The starting design was a 92-residue helical minibinder that sat against a short helix and the preceding loop of its target, a polymerase beta nucleotidyltransferase domain-containing protein from Flavobacterium. All structures and binding outcomes described here were computed, and none was measured.

Target sequence: MLSKSQLHIIIETLKPYHPKKIGLFGSVARNEENIESDIDILFSLHKPIGLFTLSKIHFELEEKLHRKVDLISENGLNKFIKEKVLKEVRYFYEN

Starting design: HMSDKEVVEFLLKHVLFVVKKAIRTGPTLEEQIEALLDHREELKEMLREKATKKVTKKLKKEIKKEAKKQPPKESILLKVIIKIVEEYLKEQ

On binder helix 1, Lys13 touched target Phe59, His14 lay against Ser55, Lys56 and Phe59, and Phe17 covered Leu54, Ser55, His58 and Phe59. Binder Val18 met target Leu51 and Phe52, while Lys21 reached Leu54. On binder helix 2, His39 rested on target Gly50, and Glu42 hydrogen-bonded to the backbone of Gly50 and Phe52. Binder Leu43 and Met46 both leaned on target Phe52.

The first variant combined V18M and K21Y, and the short version was likely worse binding. Binder Val18 had fitted against target Leu51 and Phe52, and Lys21 against Leu54, but the variant could not be placed reliably. The bulkier side chains may have crowded this patch, though neither was tested alone.

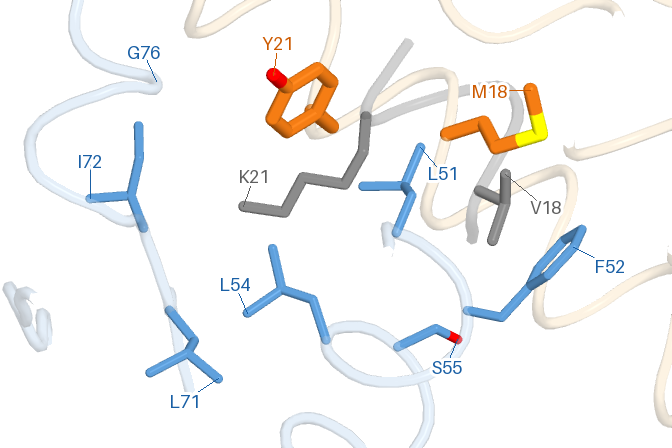
V18M and K21Y near target Leu51, Phe52 and Leu54, with old side chains in gray, new ones in orange and target residues in blue. The close-ups each come from a single predicted structure, whose polar contacts are dashed; some don't hold up in repeat predictions, and the text doesn't count them.

Edited by H14D and E42S, the starting design was predicted to bind far less strongly. No dependable pose emerged. Aspartate lacks the ring that binder His14 had laid against target Ser55, Lys56 and Phe59, and serine was probably too short to reach the target backbone as Glu42 had.

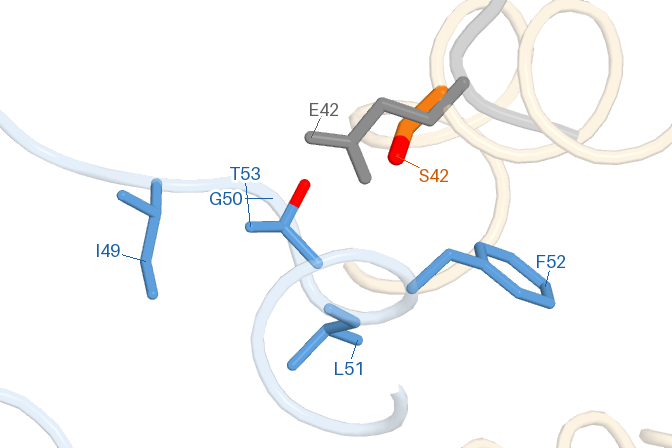
E42S beside target Gly50, Phe52 and Thr53.

Introduced into the starting design, F17V produced a predicted loss in binding. The binder's phenylalanine had spanned target Leu54, Ser55, His58 and Phe59, and with valine the binding mode became uncertain. A short, branched side chain presumably could not cover the same surface.

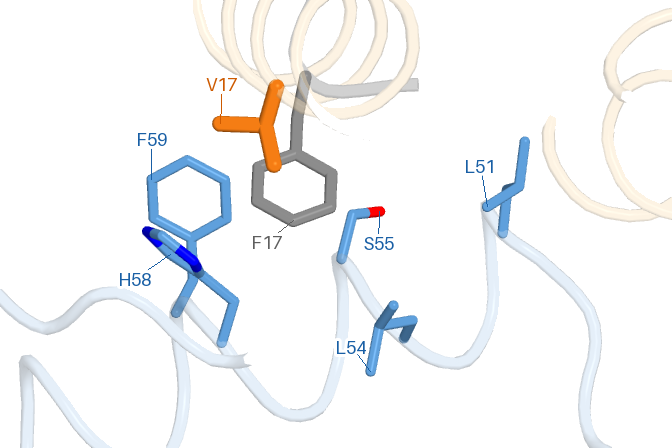
F17V facing target Leu54, Ser55, His58 and Phe59.

When H39V was applied, modelled binding persisted about unchanged. Binder His39 had touched target Gly50, whereas valine also reached Leu51 and Phe52. The wider nonpolar contact brought no clear benefit, and the starting design was retained.

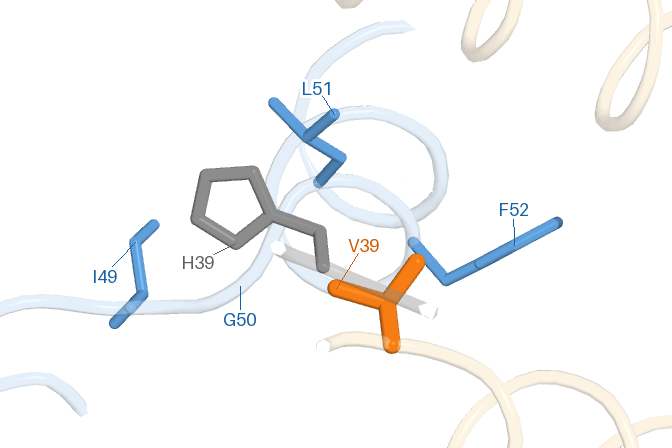
H39V next to target Gly50, Leu51 and Phe52.

By prediction, L16M with L43F made binding stronger, and this variant became the best design so far. Binder position 16 had no lasting target contact with either residue. Phe43 lay against target Phe52 as leucine had, while binder Glu42 stopped packing against that residue. Contact between aromatic rings was a plausible source of the gain, although an indirect effect of Met16 could not be excluded.

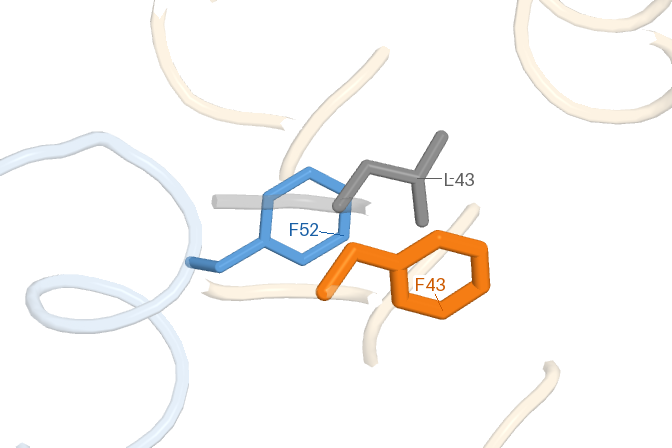
L43F beside target Phe52.

For F17D with F43M, the verdict was likely worse binding than the best design so far. Binder Asp17 hydrogen-bonded to target Ser55 and His58 but gave up Leu54, and Met43 stayed on Phe52. Elsewhere, binder Lys21 gained a hydrogen bond to target His58 and Arg24 a salt bridge to Asp70, while Met46 left Lys56. The new polar contacts apparently did not make up for removing the aromatic rings.

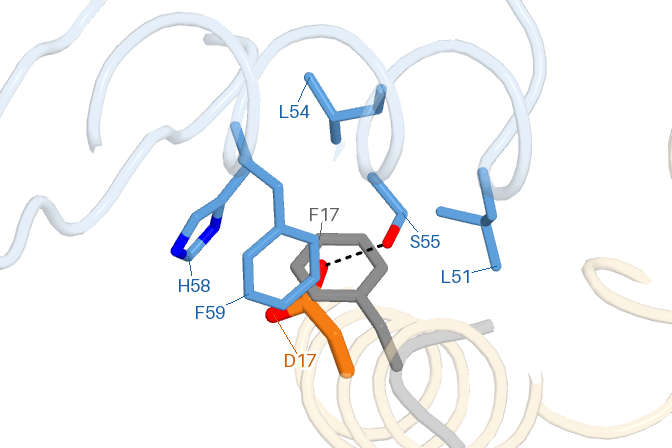
F17D among target Leu54, Ser55, His58 and Phe59.

With F17L and E42T, the binder was expected to hold the target far less strongly. Binder Leu17 kept target Ser55, His58 and Phe59 but lost Leu54. Binder Glu42 had been hydrogen-bonding to the backbone of target Gly50, Phe52 and Thr53, whereas threonine merely rested against Phe52. Either loss could have mattered, and a new salt bridge from binder Arg24 to target Asp70 did not rescue the variant.

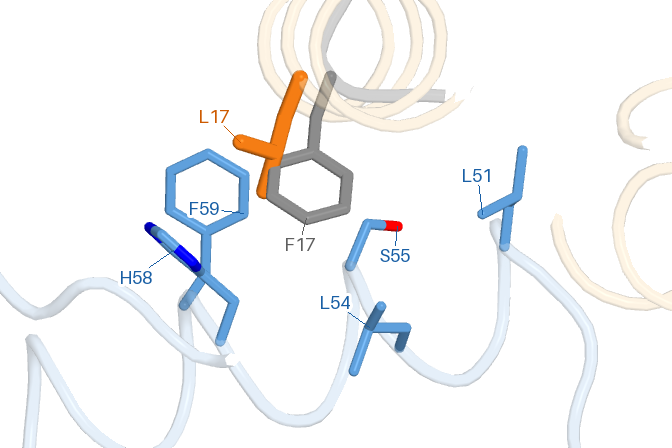
F17L opposite target Leu54, Ser55, His58 and Phe59.

Introduced into the best design so far, T52S produced essentially no net change in computed binding and was not kept. This binder loop position, distinct from target Phe52, made no consistent contact before or after, which fitted the neutral result.

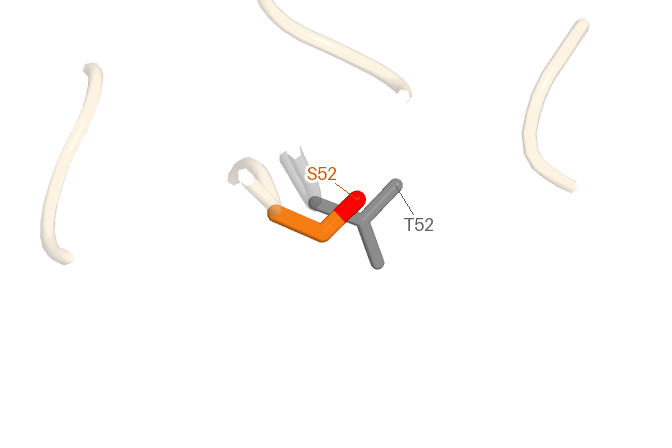
T52S in the binder, with no target residue near enough to draw.

When V18S and I81M were applied, predicted binding weakened sharply. Binder Val18 had sat against target Leu51 and Phe52, and Ile81, on helix 4, had grazed Phe52. The variant had no trustworthy pose. A small polar serine seemed a poor partner for those hydrophobic residues, but its effect was not separated from that of Met81.

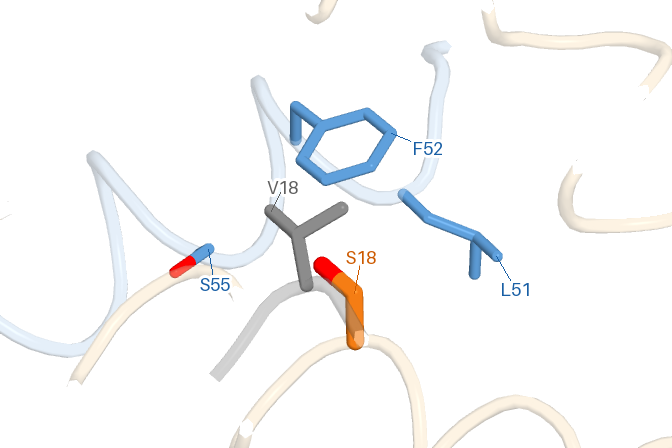
V18S near target Leu51, Phe52 and Ser55.

According to the prediction, E42T with E49L made binding far weaker. Binder Thr42 again traded the hydrogen bonds to the target backbone for simple contact with Phe52. Binder Glu49 had only brushed target Lys56, and leucine there found no stable partner. Since both variants carrying E42T fared so poorly, the missing glutamate at 42 was the likelier cause.

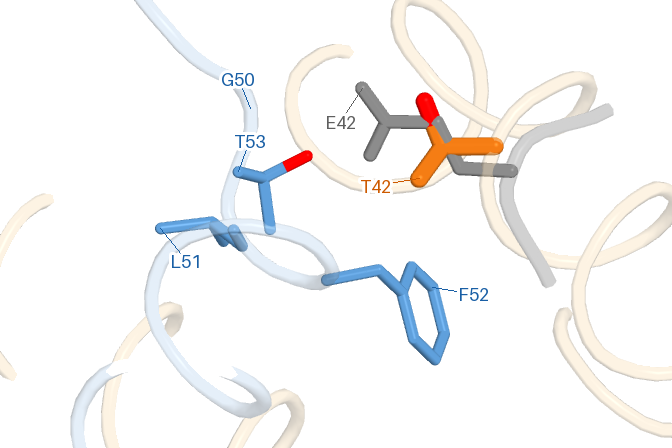
E42T alongside target Gly50, Phe52 and Thr53.

In short, H14T with H39I meant likely far worse binding. Binder Thr14 preserved a hydrogen bond to target Ser55 but lost the histidine's contact with Lys56 and Phe59, and binder Ile39 no longer met target Gly50. The binder also shifted, and its Glu42 lost the backbone bonds to target Gly50 and Phe52, so the damage seemed to extend beyond the replaced residues.

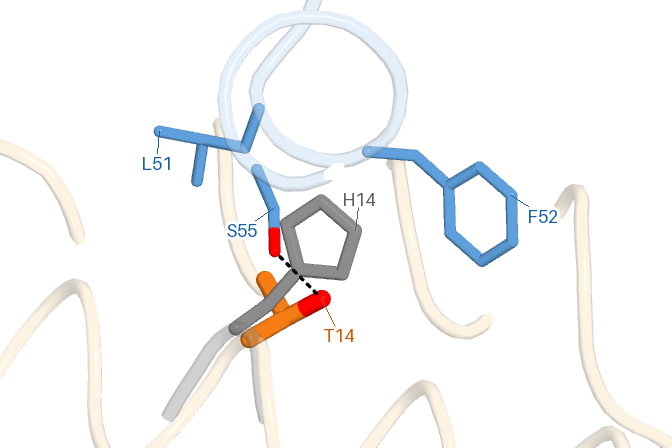
H14T near target Leu51, Phe52 and Ser55, with the old binder laid onto the new pose.

Edited by E42F alone, the binder was predicted to bind far less strongly. No reliable placement was found. A phenyl ring cannot reproduce the hydrogen bonds between the binder's carboxylate and the backbone of target Gly50, Phe52 and Thr53. Backbone NH groups are typically exposed at the start of a helix, which probably explained why glutamate suited this spot.

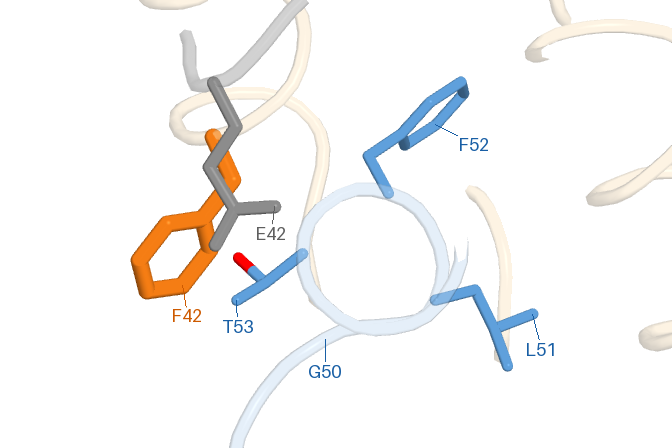
E42F by target Gly50, Leu51, Phe52 and Thr53.

Added to the best design so far, F17W and E42R produced a large loss in modelled binding. The pose was too uncertain to show new contacts. Tryptophan enlarged the binder ring that had faced target Leu54 and His58, while arginine put a positive hydrogen-bond donor where the target backbone appeared to need an acceptor.

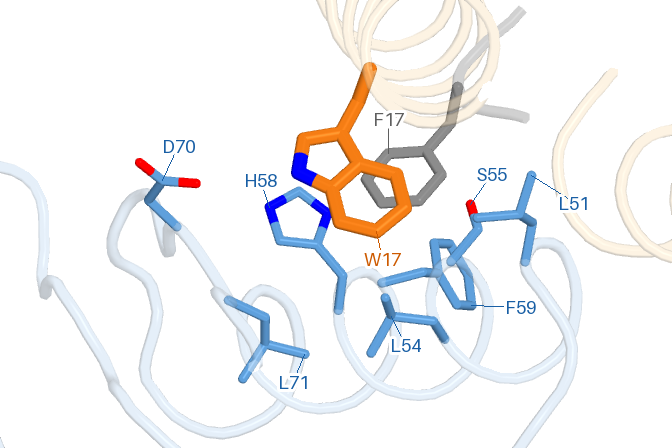
F17W with target Leu54, His58, Phe59, Asp70 and Leu71.

When F17W was applied with E49D, predicted binding strengthened, and both replacements were carried forward. Binder Trp17 kept the contacts with target Leu54, Ser55, His58 and Phe59 and added a hydrogen bond to His58. Binder Asp49 lost the glutamate's faint contact with target Lys56. The gain came even though binder Lys21 left target Leu54 and Glu42 lost its Gly50 packing and its bond to the Phe52 backbone. The indole, a broad ring with an NH donor, was the likelier contributor, which also pointed to E42R as the previous variant's problem.

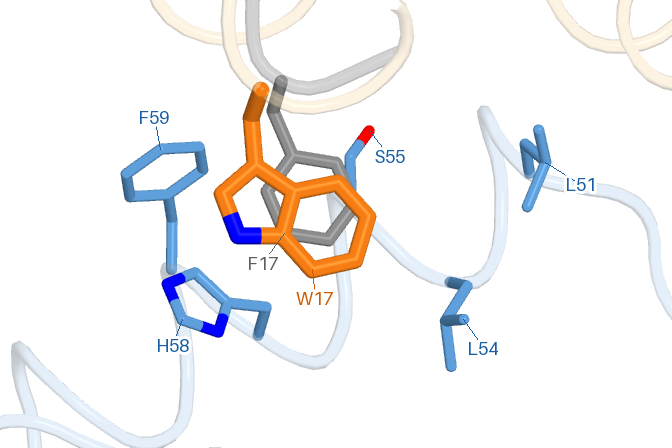
F17W against target Leu54, Ser55, His58 and Phe59.

As modelled, V15S with I81F made binding far weaker. Binder Val15 had made no regular target contact, Ser15 only skimmed target Phe52, and Phe81 lay against Phe52 as isoleucine had. Binder Glu42 exchanged its backbone bond to target Gly50 for one to Leu51. These small changes did not explain so large a loss; disturbed packing within the binder was one possibility.

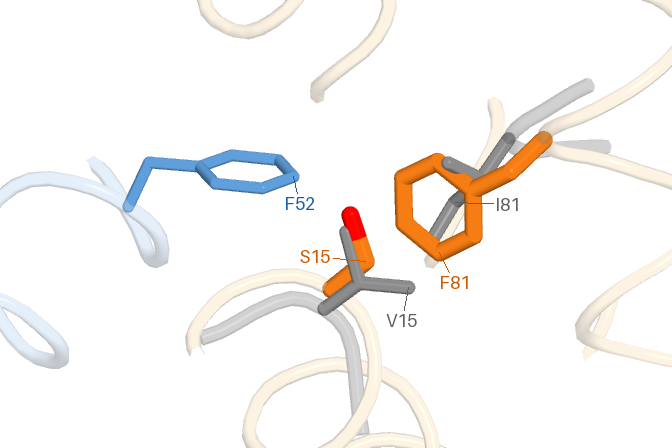
V15S and I81F around target Phe52.

The outlook for H14W with F43L was likely far worse binding. Binder His14 had hydrogen-bonded to target Ser55 and touched Phe59, and Phe43 had met Phe52, but the variant settled into no convincing pose. Tryptophan may have been too large at 14, while leucine at 43 reversed part of an earlier favorable pair.

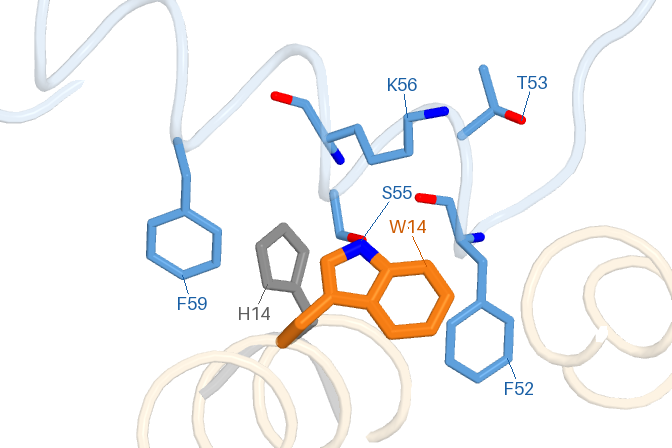
H14W near target Ser55, Lys56 and Phe59, with the variant laid onto the earlier design's pose.

Carrying K13G and A35G, the binder was expected to bind less strongly. Binder Lys13 had lain against target Phe59, which glycine hardly reached, and position 35 remained in marginal contact with target Leu51. A salt bridge from binder Arg24 to target Asp70 again appeared in a poorer variant. Besides removing contact, the flexible glycines may have destabilized their helices.

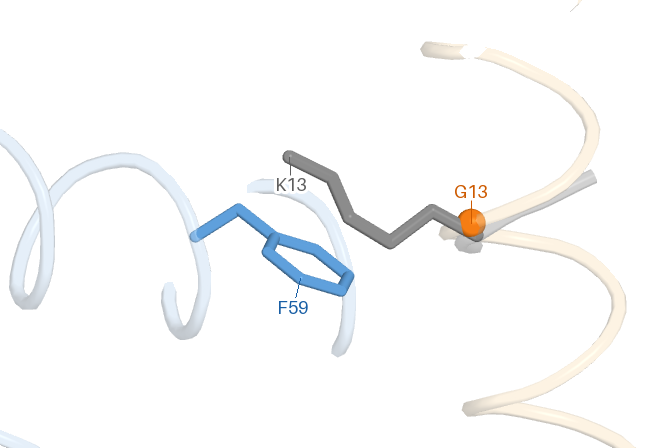
K13G next to target Phe59.

Introduced into the best design so far, H39S produced a gain in predicted binding and was kept. Binder His39 had rested on target Ile49 and Gly50, whereas serine sat against Gly50 and Leu51 and hydrogen-bonded to the backbone of Leu51 and Phe52. Binder Val15 also came against target Phe52, and Glu42 against Gly50 and Thr53. The small hydroxyl side chain probably allowed a closer fit while satisfying backbone groups, which the valine tried earlier could not bond to.

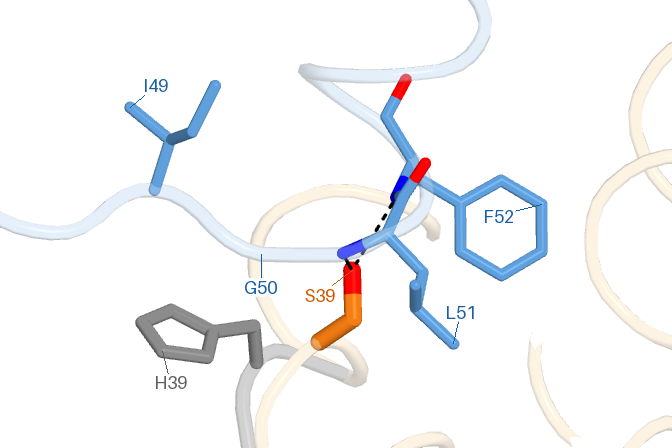
H39S beside target Ile49, Gly50, Leu51 and Phe52.

On the prediction for W17F with E45D, binding was about the same, and the pair was not adopted. Binder Phe17 covered the same target residues as tryptophan without the His58 hydrogen bond, and binder Lys21 moved from target Leu51 to Leu54. Binder position 45 had no persistent contact either way. The result suggested that aromatic coverage at 17 mattered more than the extra bond.

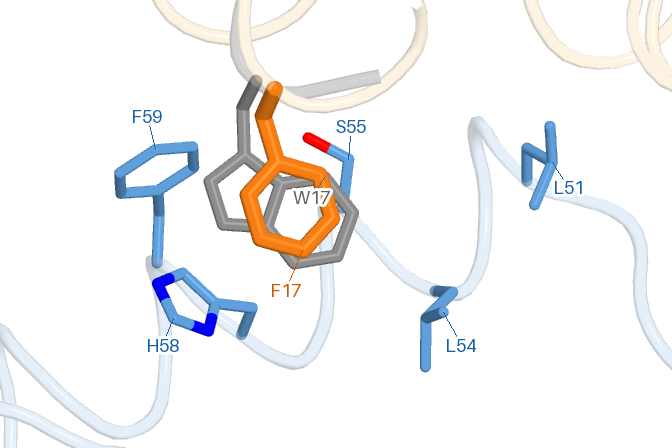
W17F facing target Leu54, Ser55, His58 and Phe59.

The best design overall carried L16M, F17W, H39S, L43F and E49D. It had a confidently modelled interface and was predicted to bind far better than the start.

Final design: HMSDKEVVEFLLKHVMWVVKKAIRTGPTLEEQIEALLDSREEFKEMLRDKATKKVTKKLKKEIKKEAKKQPPKESILLKVIIKIVEEYLKEQ

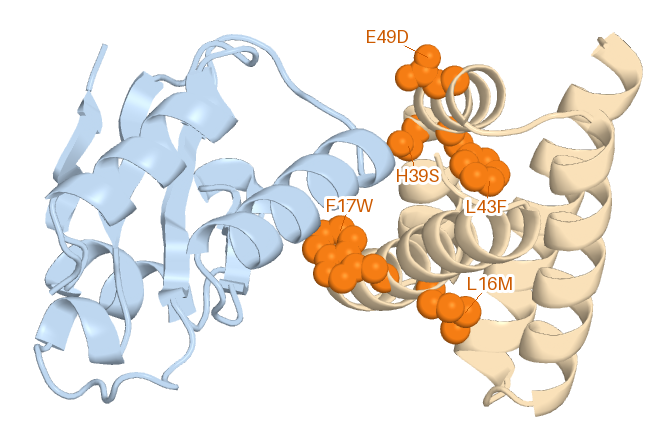
The whole final complex, with the target in pale blue, the binder in pale orange and side chains that differ from the start as orange spheres.

The predictions favored a binder that paired polar groups with the target backbone from Gly50 to Thr53. That meant glutamate at binder position 42 and a small hydroxyl side chain, serine, at 39. They also favored a large aromatic residue at 17, tryptophan or phenylalanine, across target Leu54, Ser55, His58 and Phe59. Binder Val15, Val18, Phe43, Met46 and Ile81 formed a hydrophobic surround for target Phe52, while binder His14 and Lys13 lay against target Phe59.

The clearest thing to avoid was replacing binder Glu42, since every variant without it was predicted to bind far worse. Nonaromatic residues at 17 were also disfavored. On the weaker evidence of paired replacements, so were changes to His14 or Val18, serine or altered bulk in the cluster around target Phe52 once Phe43 was in place, and glycines in the helices. A salt bridge to target Asp70 never made up for losses at the main site.